Point mutations in a minibinder against an Acinetobacter DUF2004 domain-containing protein

The target is a DUF2004 domain-containing protein from Acinetobacter.

Target sequence: MAISMHTRAAEKESQARNALFDAISFRNSFTQVVMQFIQHHLDTIPDAYWTAHFGSPKPSTEQIIDKLELDDHYALNADDLTDDEILFHENHLDFVLPADVSIYALCVSFENGKMYSISIAN

Starting binder sequence: MTLRDVLERVKRNAAEPGVTLEFEEVDRPGKYAVALSSKKGYERYLIVYLEGDSVVVINKKGKRTTIPTLAVFPRALRRVVRFFAQ

This is the structural model for those sequences.
Amino acid sequence: MAISMHTRAAEKESQARNALFDAISFRNSFTQVVMQFIQHHLDTIPDAYWTAHFGSPKPSTEQIIDKLELDDHYALNADDLTDDEILFHENHLDFVLPADVSIYALCVSFENGKMYSISIAN
Amino acid sequence: MTLRDVLERVKRNAAEPGVTLEFEEVDRPGKYAVALSSKKGYERYLIVYLEGDSVVVINKKGKRTTIPTLAVFPRALRRVVRFFAQ
Repeated sequence: MAISMHTRAAEKESQARNALFDAISFRNSFTQVVMQFIQHHLDTIPDAYWTAHFGSPKPSTEQIIDKLELDDHYALNADDLTDDEILFHENHLDFVLPADVSIYALCVSFENGKMYSISIAN
Repeated sequence: MTLRDVLERVKRNAAEPGVTLEFEEVDRPGKYAVALSSKKGYERYLIVYLEGDSVVVINKKGKRTTIPTLAVFPRALRRVVRFFAQ
């Protein structure tokens, strides 16, 4: 039971990370929003951050996507959450740049166990 | 940036999608009672304050959660706002 729940969560995270990579590797309906997120942060964050966390002042789009972190701080009041709120957080995975440098996240959304949307969340 | 500044910013941002966030200082300076609500009837009540670099969050049942830094806290709070705005 616990292994099965961890496996489903791990499958969603893996599916979400694959969708982010697909968006930068192929032209699909999510390419614009993912590239907007990447380009915005390349344009606004100083080179020192990129060098410190990515090893290069100009990391590739692949390097940036590879180092996005799944934000799990939605559990602000985990024991106070309703079932609906838990389901919402389980179906909206926010990926953030390392070291909390940005208020923006790439949110990968699921419906009926299937990924359906990528958006920029703040 | 102070905890009050963060709460004011989230309050302004939450109003756009129709989520009400109100807060007031309680007990001592820097300790806040925070109330969120939506038109659909979702409600949340929190006590928040800084303890060192961390934000302590206490829910209405008295359960304590510690958010590692003030920089992370608005992101966690905005996830609640996003849910309420659904």

All structures and binding changes here are computed predictions, not measurements.

1. The first mutant takes the binder's Phe73 to Tyr, at a position in helix 2 with no lasting contact to the target. Modeling suggests that the binder retains its affinity. Tyrosine makes no steady contact either, so the added hydroxyl probably has nothing on the target to bond with. The starting design remains the incumbent, the best so far and the parent of the next mutant.

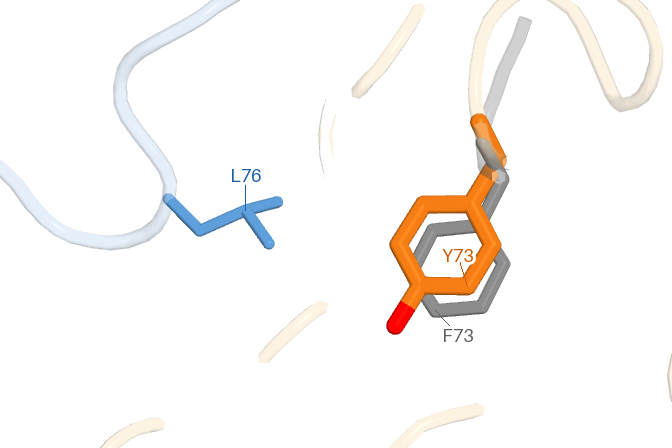
Phe73 to Tyr near target Leu76, with the old side chain in gray, the new one in orange and target residues in blue. The close-ups each come from a single predicted structure, whose polar contacts are dashed; only those that persist from model to model count as bonds in the text.

2. Next is Leu77 to Pro, also in helix 2, where the leucine has no consistent partner on the target. Given this mutation, the binder is expected to bind far worse. The mutant cannot be placed on the target with any confidence. Proline lacks the backbone NH that a helix needs for its internal hydrogen bonds, so it probably distorts the helix that carries most of the binding residues. Leucine stays.

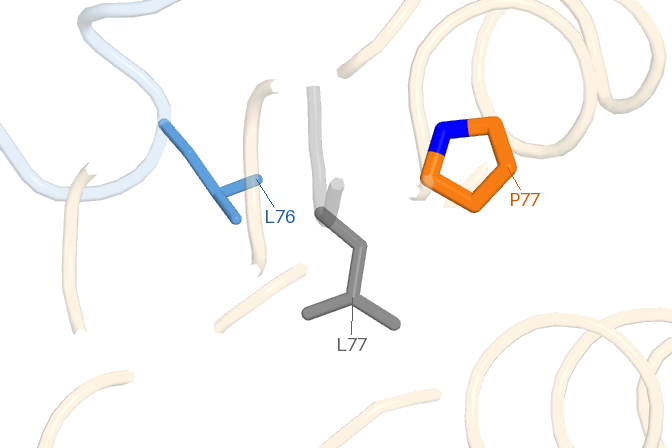
Leu77 to Pro, with the mutant overlaid on the earlier design's pose near target Leu76.

3. Lys61 to Ser shortens a binder loop residue that only grazes the target's Asp79. Against the incumbent, this is predicted to leave binding about the same. Serine just brushes target Asp80, and the binder's Lys63 picks up a backbone hydrogen bond with target Asn77. Lys61 seems too loosely engaged for its charge to matter much. The mutation is not kept.

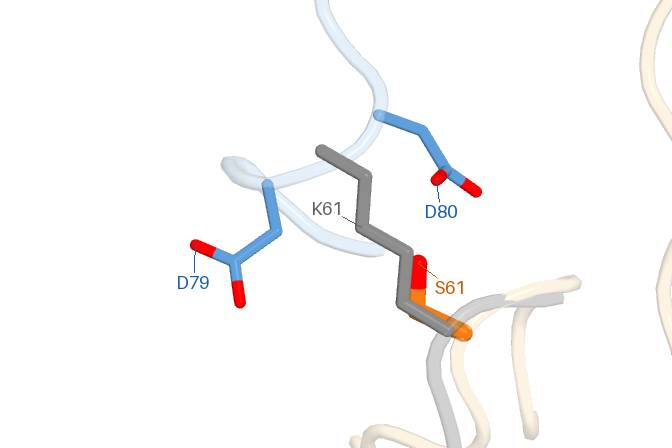
Lys61 to Ser beside target Asp79 and Asp80.

4. Arg44 to Asn alters strand 3 of the binder, where the arginine forms a salt bridge with target Glu85. This mutant's computed binding compares unfavorably with the incumbent's. Asparagine holds no steady contact, presumably because it is too short to reach the glutamate. Elsewhere, binder Lys61 and Lys63 gain salt bridges to target Asp80 and Asp79, and binder Arg75 settles against target Ile103, but these apparently do not compensate. Arg44 stays.

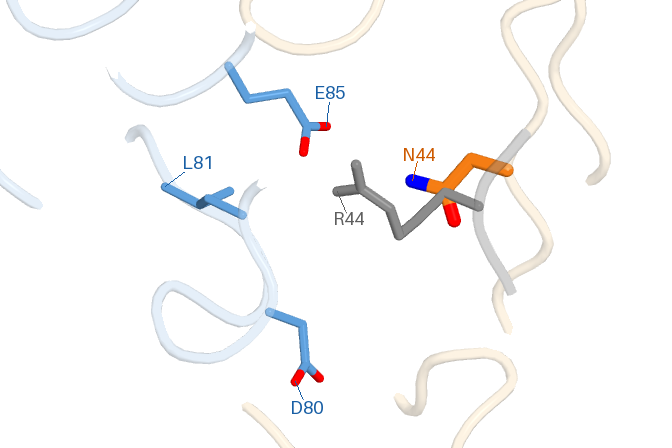
Arg44 to Asn with target Asp80, Leu81 and Glu85.

5. Arg78 to Asn changes a helix 2 residue that rests against Asn122, the last residue of the target sequence. Modeling suggests that the binder gains affinity. Asn78 still lies against Asn122 and now also hydrogen-bonds to its backbone, so a short amide appears to fit here better than a long, flexible cation. Binder Lys63 also gains a salt bridge to target Asp79, which may contribute. This mutant becomes the incumbent.

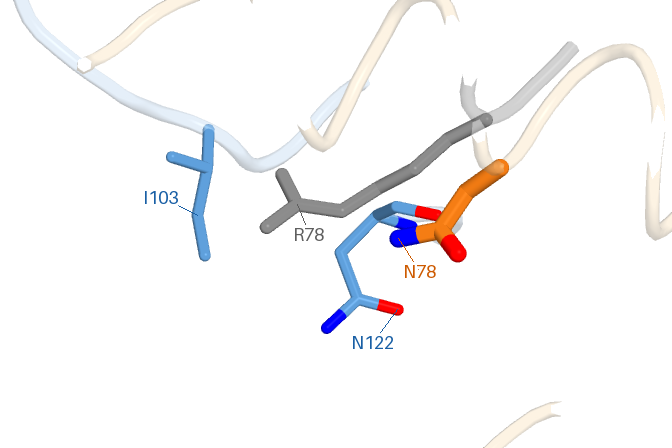
Arg78 to Asn with target Ile103 and Asn122.

6. In helix 1, Pro17 to Arg replaces a binder residue that has no steady hold on the target. With this mutation, the binder is predicted to bind better. Arg17 reaches over to hydrogen-bond with target Asn122, which is now held by both binder helices. That new bond is the simplest explanation, although removing a proline from a helix could help too. Arg17 is carried forward alongside Asn78.

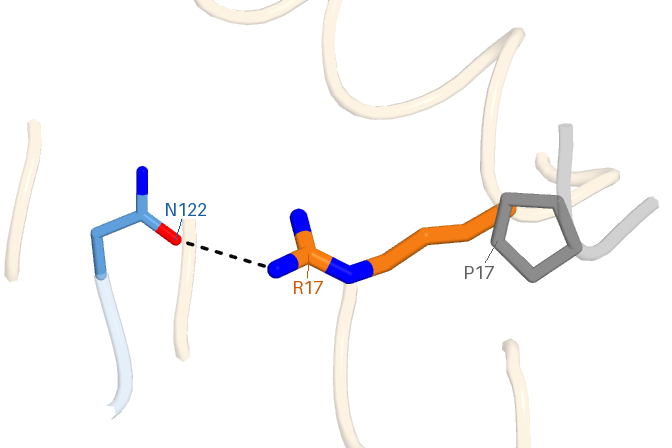
Pro17 to Arg beside target Asn122.

7. Ala71 to Val enlarges a residue early in helix 2 that makes no regular contact with the target. Against the incumbent, the mutation is predicted to give a better binder. Valine nestles against Ser102 and Ile103 in a target loop, its two extra methyl groups probably covering nonpolar surface that alanine cannot reach. The gain comes even though binder Arg79 loses its contact with target Tyr74. Val71 joins the incumbent.

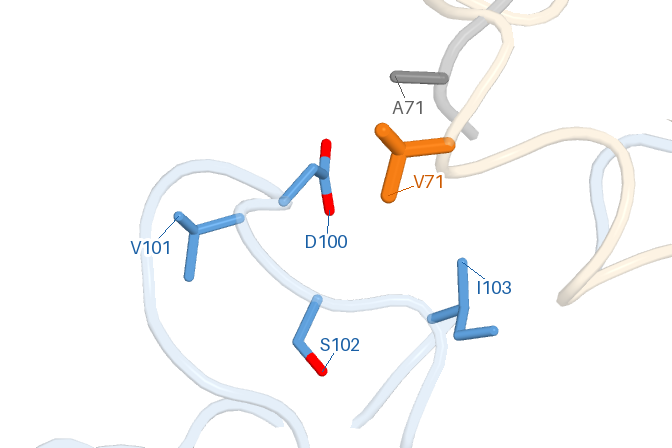
Ala71 to Val with target Asp100, Val101, Ser102 and Ile103.

8. Lys63 to Glu reverses a charge in the binder's strand 5, where the lysine currently leans on target Asn77. Computationally, the mutant binds comparably to the incumbent. Glu63 ends up near the like charge of target Asp79, while binder Arg79 regains its contact with target Tyr74. You might expect a penalty for the repulsion, but perhaps water screens it or the regained contact offsets it. The incumbent keeps Lys63.

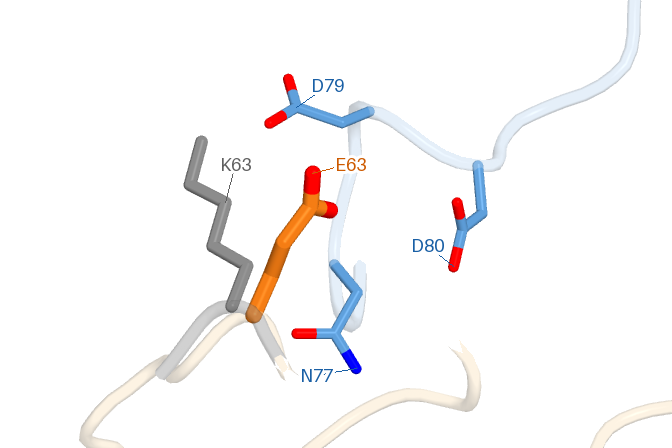
Lys63 to Glu with target Asn77, Asp79 and Asp80.

9. Tyr42 to Lys swaps out a strand 3 residue that hydrogen-bonds to the target's Asp84. Modeling suggests that affinity holds roughly steady. Despite carrying the opposite charge to that aspartate, lysine forms no lasting contact. The tyrosine's bond therefore seems to be worth little, as is common when water can satisfy the same groups. The mutation is not carried forward.

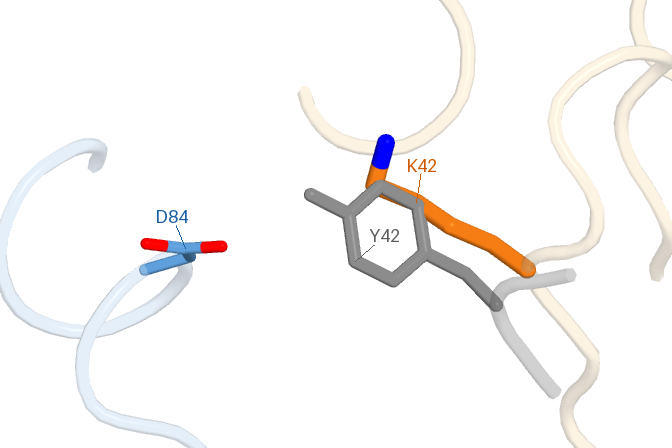
Tyr42 to Lys near target Asp84.

10. Arg79 to Leu changes a well-connected residue in helix 2. On the target, the arginine forms a salt bridge with Asp94, lies against and hydrogen-bonds to His89, and bonds to the backbone of His92. Given leucine, the binder is expected to bind worse. Leu79 touches target His73 and His89 but can make none of those polar bonds, and it probably covers too little surface to replace them. Binder Arg82 gains contact with target Phe88, while binder Tyr42 loses its bond to target Asp84. Arg79 stays.

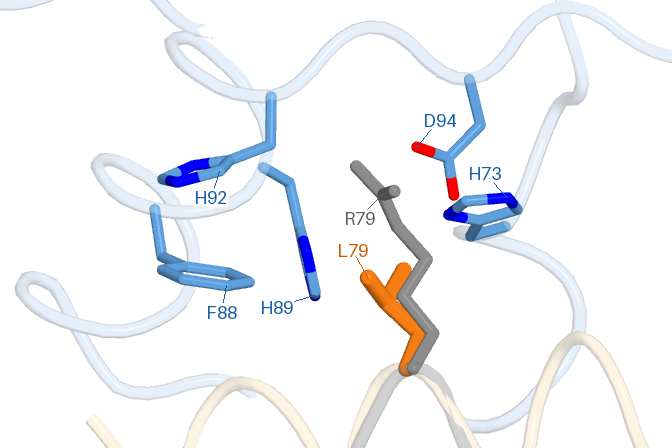
Arg79 to Leu among target His73, Phe88, His89, His92 and Asp94.

11. Arg9 to Lys is a conservative swap in helix 1, where the arginine only skims the target's Ile103 and Tyr104. Relative to the incumbent, binding is predicted to be essentially unchanged. Lysine keeps a glancing contact with Ile103, and binder Arg79 comes to rest on target Phe88. Trading one long cation for another at the rim presumably alters little, and the incumbent stands.

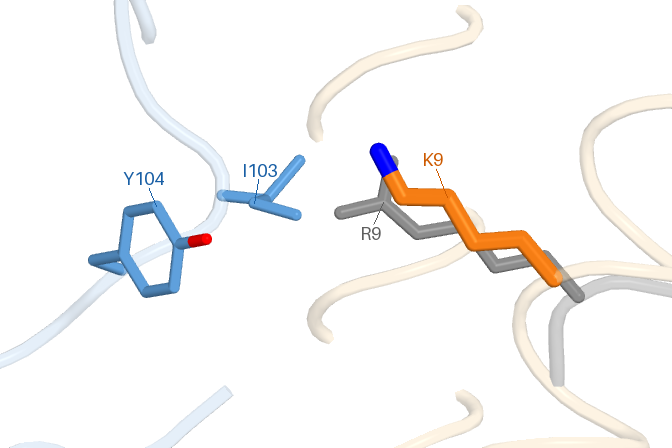
Arg9 to Lys near target Ile103 and Tyr104.

12. Phe83 to Arg falls near the end of helix 2, where the ring sits against Asp84, Glu85 and Phe88 of a target helix. Computationally, this mutant binds far more weakly than the incumbent. Arginine touches the same three residues and even adds a salt bridge to Asp84, and binder Arg79 gains contact with Phe88, so the contacts alone do not explain the drop. The site probably needs a nonpolar ring, and one salt bridge may not repay the cost of stripping water from a charged group. Phe83 stays.

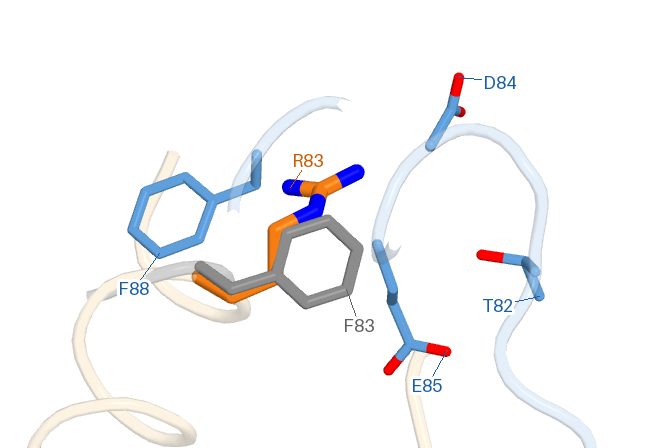
Phe83 to Arg with target Thr82, Asp84, Glu85 and Phe88.

13. Pro74 to Glu replaces a helix 2 residue that makes only faint contact with the target's Ile103. Modeling suggests that the binder's affinity rises. Glutamate lies properly against Ile103, presumably through its methylene groups, and binder Arg79 gains contact with target Phe88. Closer packing and a more regular helix without the proline are both plausible reasons. This mutant is the new incumbent.

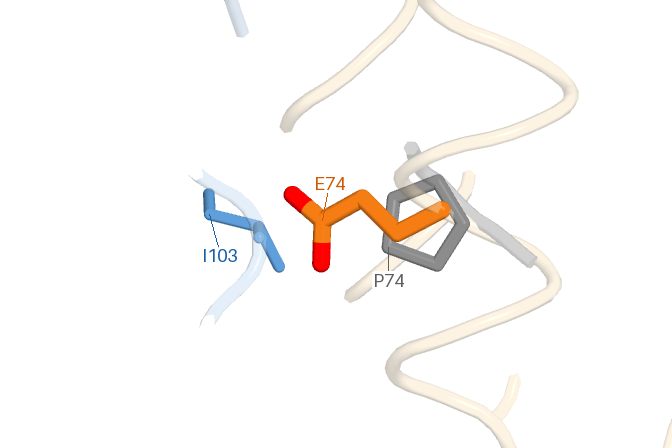
Pro74 to Glu beside target Ile103.

14. Glu74 to Lys flips the charge of that same binder residue, which now rests on target Ile103. With lysine here, the binder is predicted to bind less well. Lysine still meets Ile103, though binder Lys63 loses its contact with target Asp79. Since both side chains suit a helix and touch the isoleucine, charge may be the difference. Even against an acidic target, another cation could sit poorly in a helix already rich in arginine. Glu74 stays.

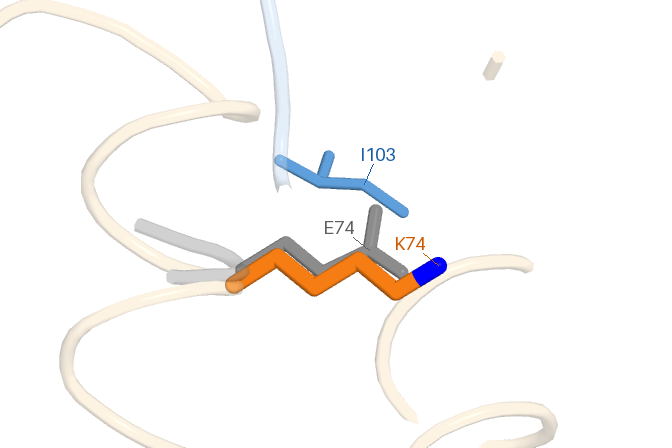
Glu74 to Lys beside target Ile103.

15. Arg79 to Phe puts a ring in place of the helix 2 arginine, which now contacts target Tyr74, Phe88 and His89 and keeps its polar bonds to His89, His92 and Asp94. Against the incumbent, the mutant is predicted to be about as good a binder. Phe79 gives up the polar bonds but spreads over target His73, Phe88, His89 and His92. Binder Arg75 and Arg82 add packing against target Asp71 and Phe88, respectively. A broad ring among these aromatic side chains seems to make up for the lost bonds where the smaller leucine cannot. The incumbent keeps Arg79.

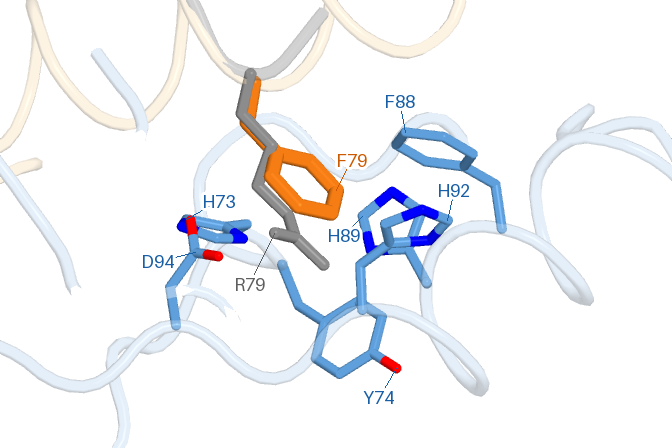
Arg79 to Phe among target His73, Tyr74, Phe88, His89, His92 and Asp94.

16. Arg44 to Tyr returns to the strand 3 residue that pairs with target Glu85 in a salt bridge. Computationally, the mutant binds on a par with the incumbent. Tyrosine hydrogen-bonds to Glu85 and lies against both it and target Asn77. Taken with the asparagine mutant, this suggests that reaching Glu85 with a hydrogen bond donor matters more than having a positive charge. The incumbent is unchanged.

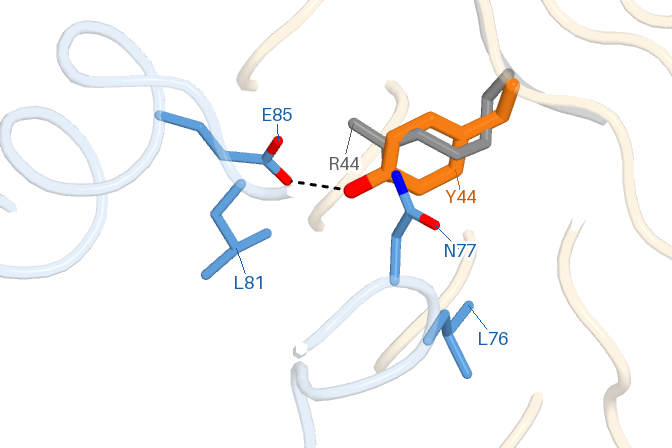
Arg44 to Tyr with target Leu76, Asn77, Leu81 and Glu85.

The best design overall is mutant 13, which combines Pro17 to Arg, Ala71 to Val, Pro74 to Glu and Arg78 to Asn. It is predicted to bind far better than the starting design, and its interface is modeled with confidence.

Final binder sequence: MTLRDVLERVKRNAAERGVTLEFEEVDRPGKYAVALSSKKGYERYLIVYLEGDSVVVINKKGKRTTIPTLVVFERALNRVVRFFAQ

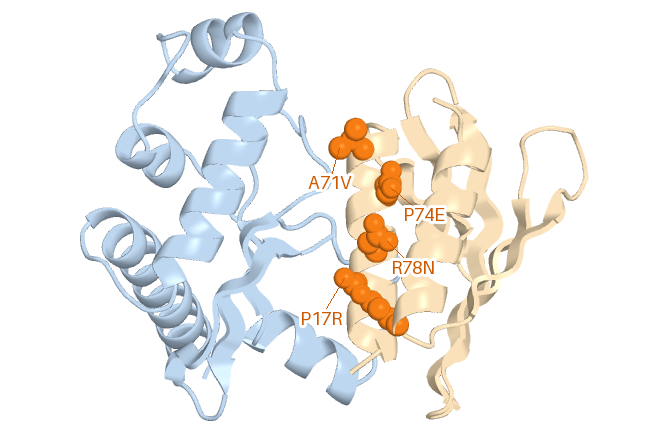
The whole final complex, with the target in pale blue, the binder in pale orange and the side chains that differ from the start as orange spheres.

For this target, the predictions favor an intact helix 2 carrying most of the interface. On the binder, they favor a nonpolar ring at 83 against the target helix around Phe88, valine at 71 and glutamate at 74 against target Ile103, and hydrogen bonds from Arg17 and Asn78 to target Asn122. Position 79 does well with either an arginine bonded to target His89, His92 and Asp94 or a phenylalanine covering the nearby rings. Position 44 needs a donor long enough to reach target Glu85, such as arginine or tyrosine. Binder Arg75 pairs with target Asp71 and Asp100, and binder Arg82 with target Asp94, although no mutant tests either. Binder positions 9, 42, 61, 63 and 73 each tolerate the one substitution tried.

The predictions argue against proline at 77 and arginine at 83 above all, and also against asparagine at 44, leucine at 79 and lysine at 74. Although the target's surface is acidic, modeled binding appears to depend more on each side chain's reach and fit than on added positive charge.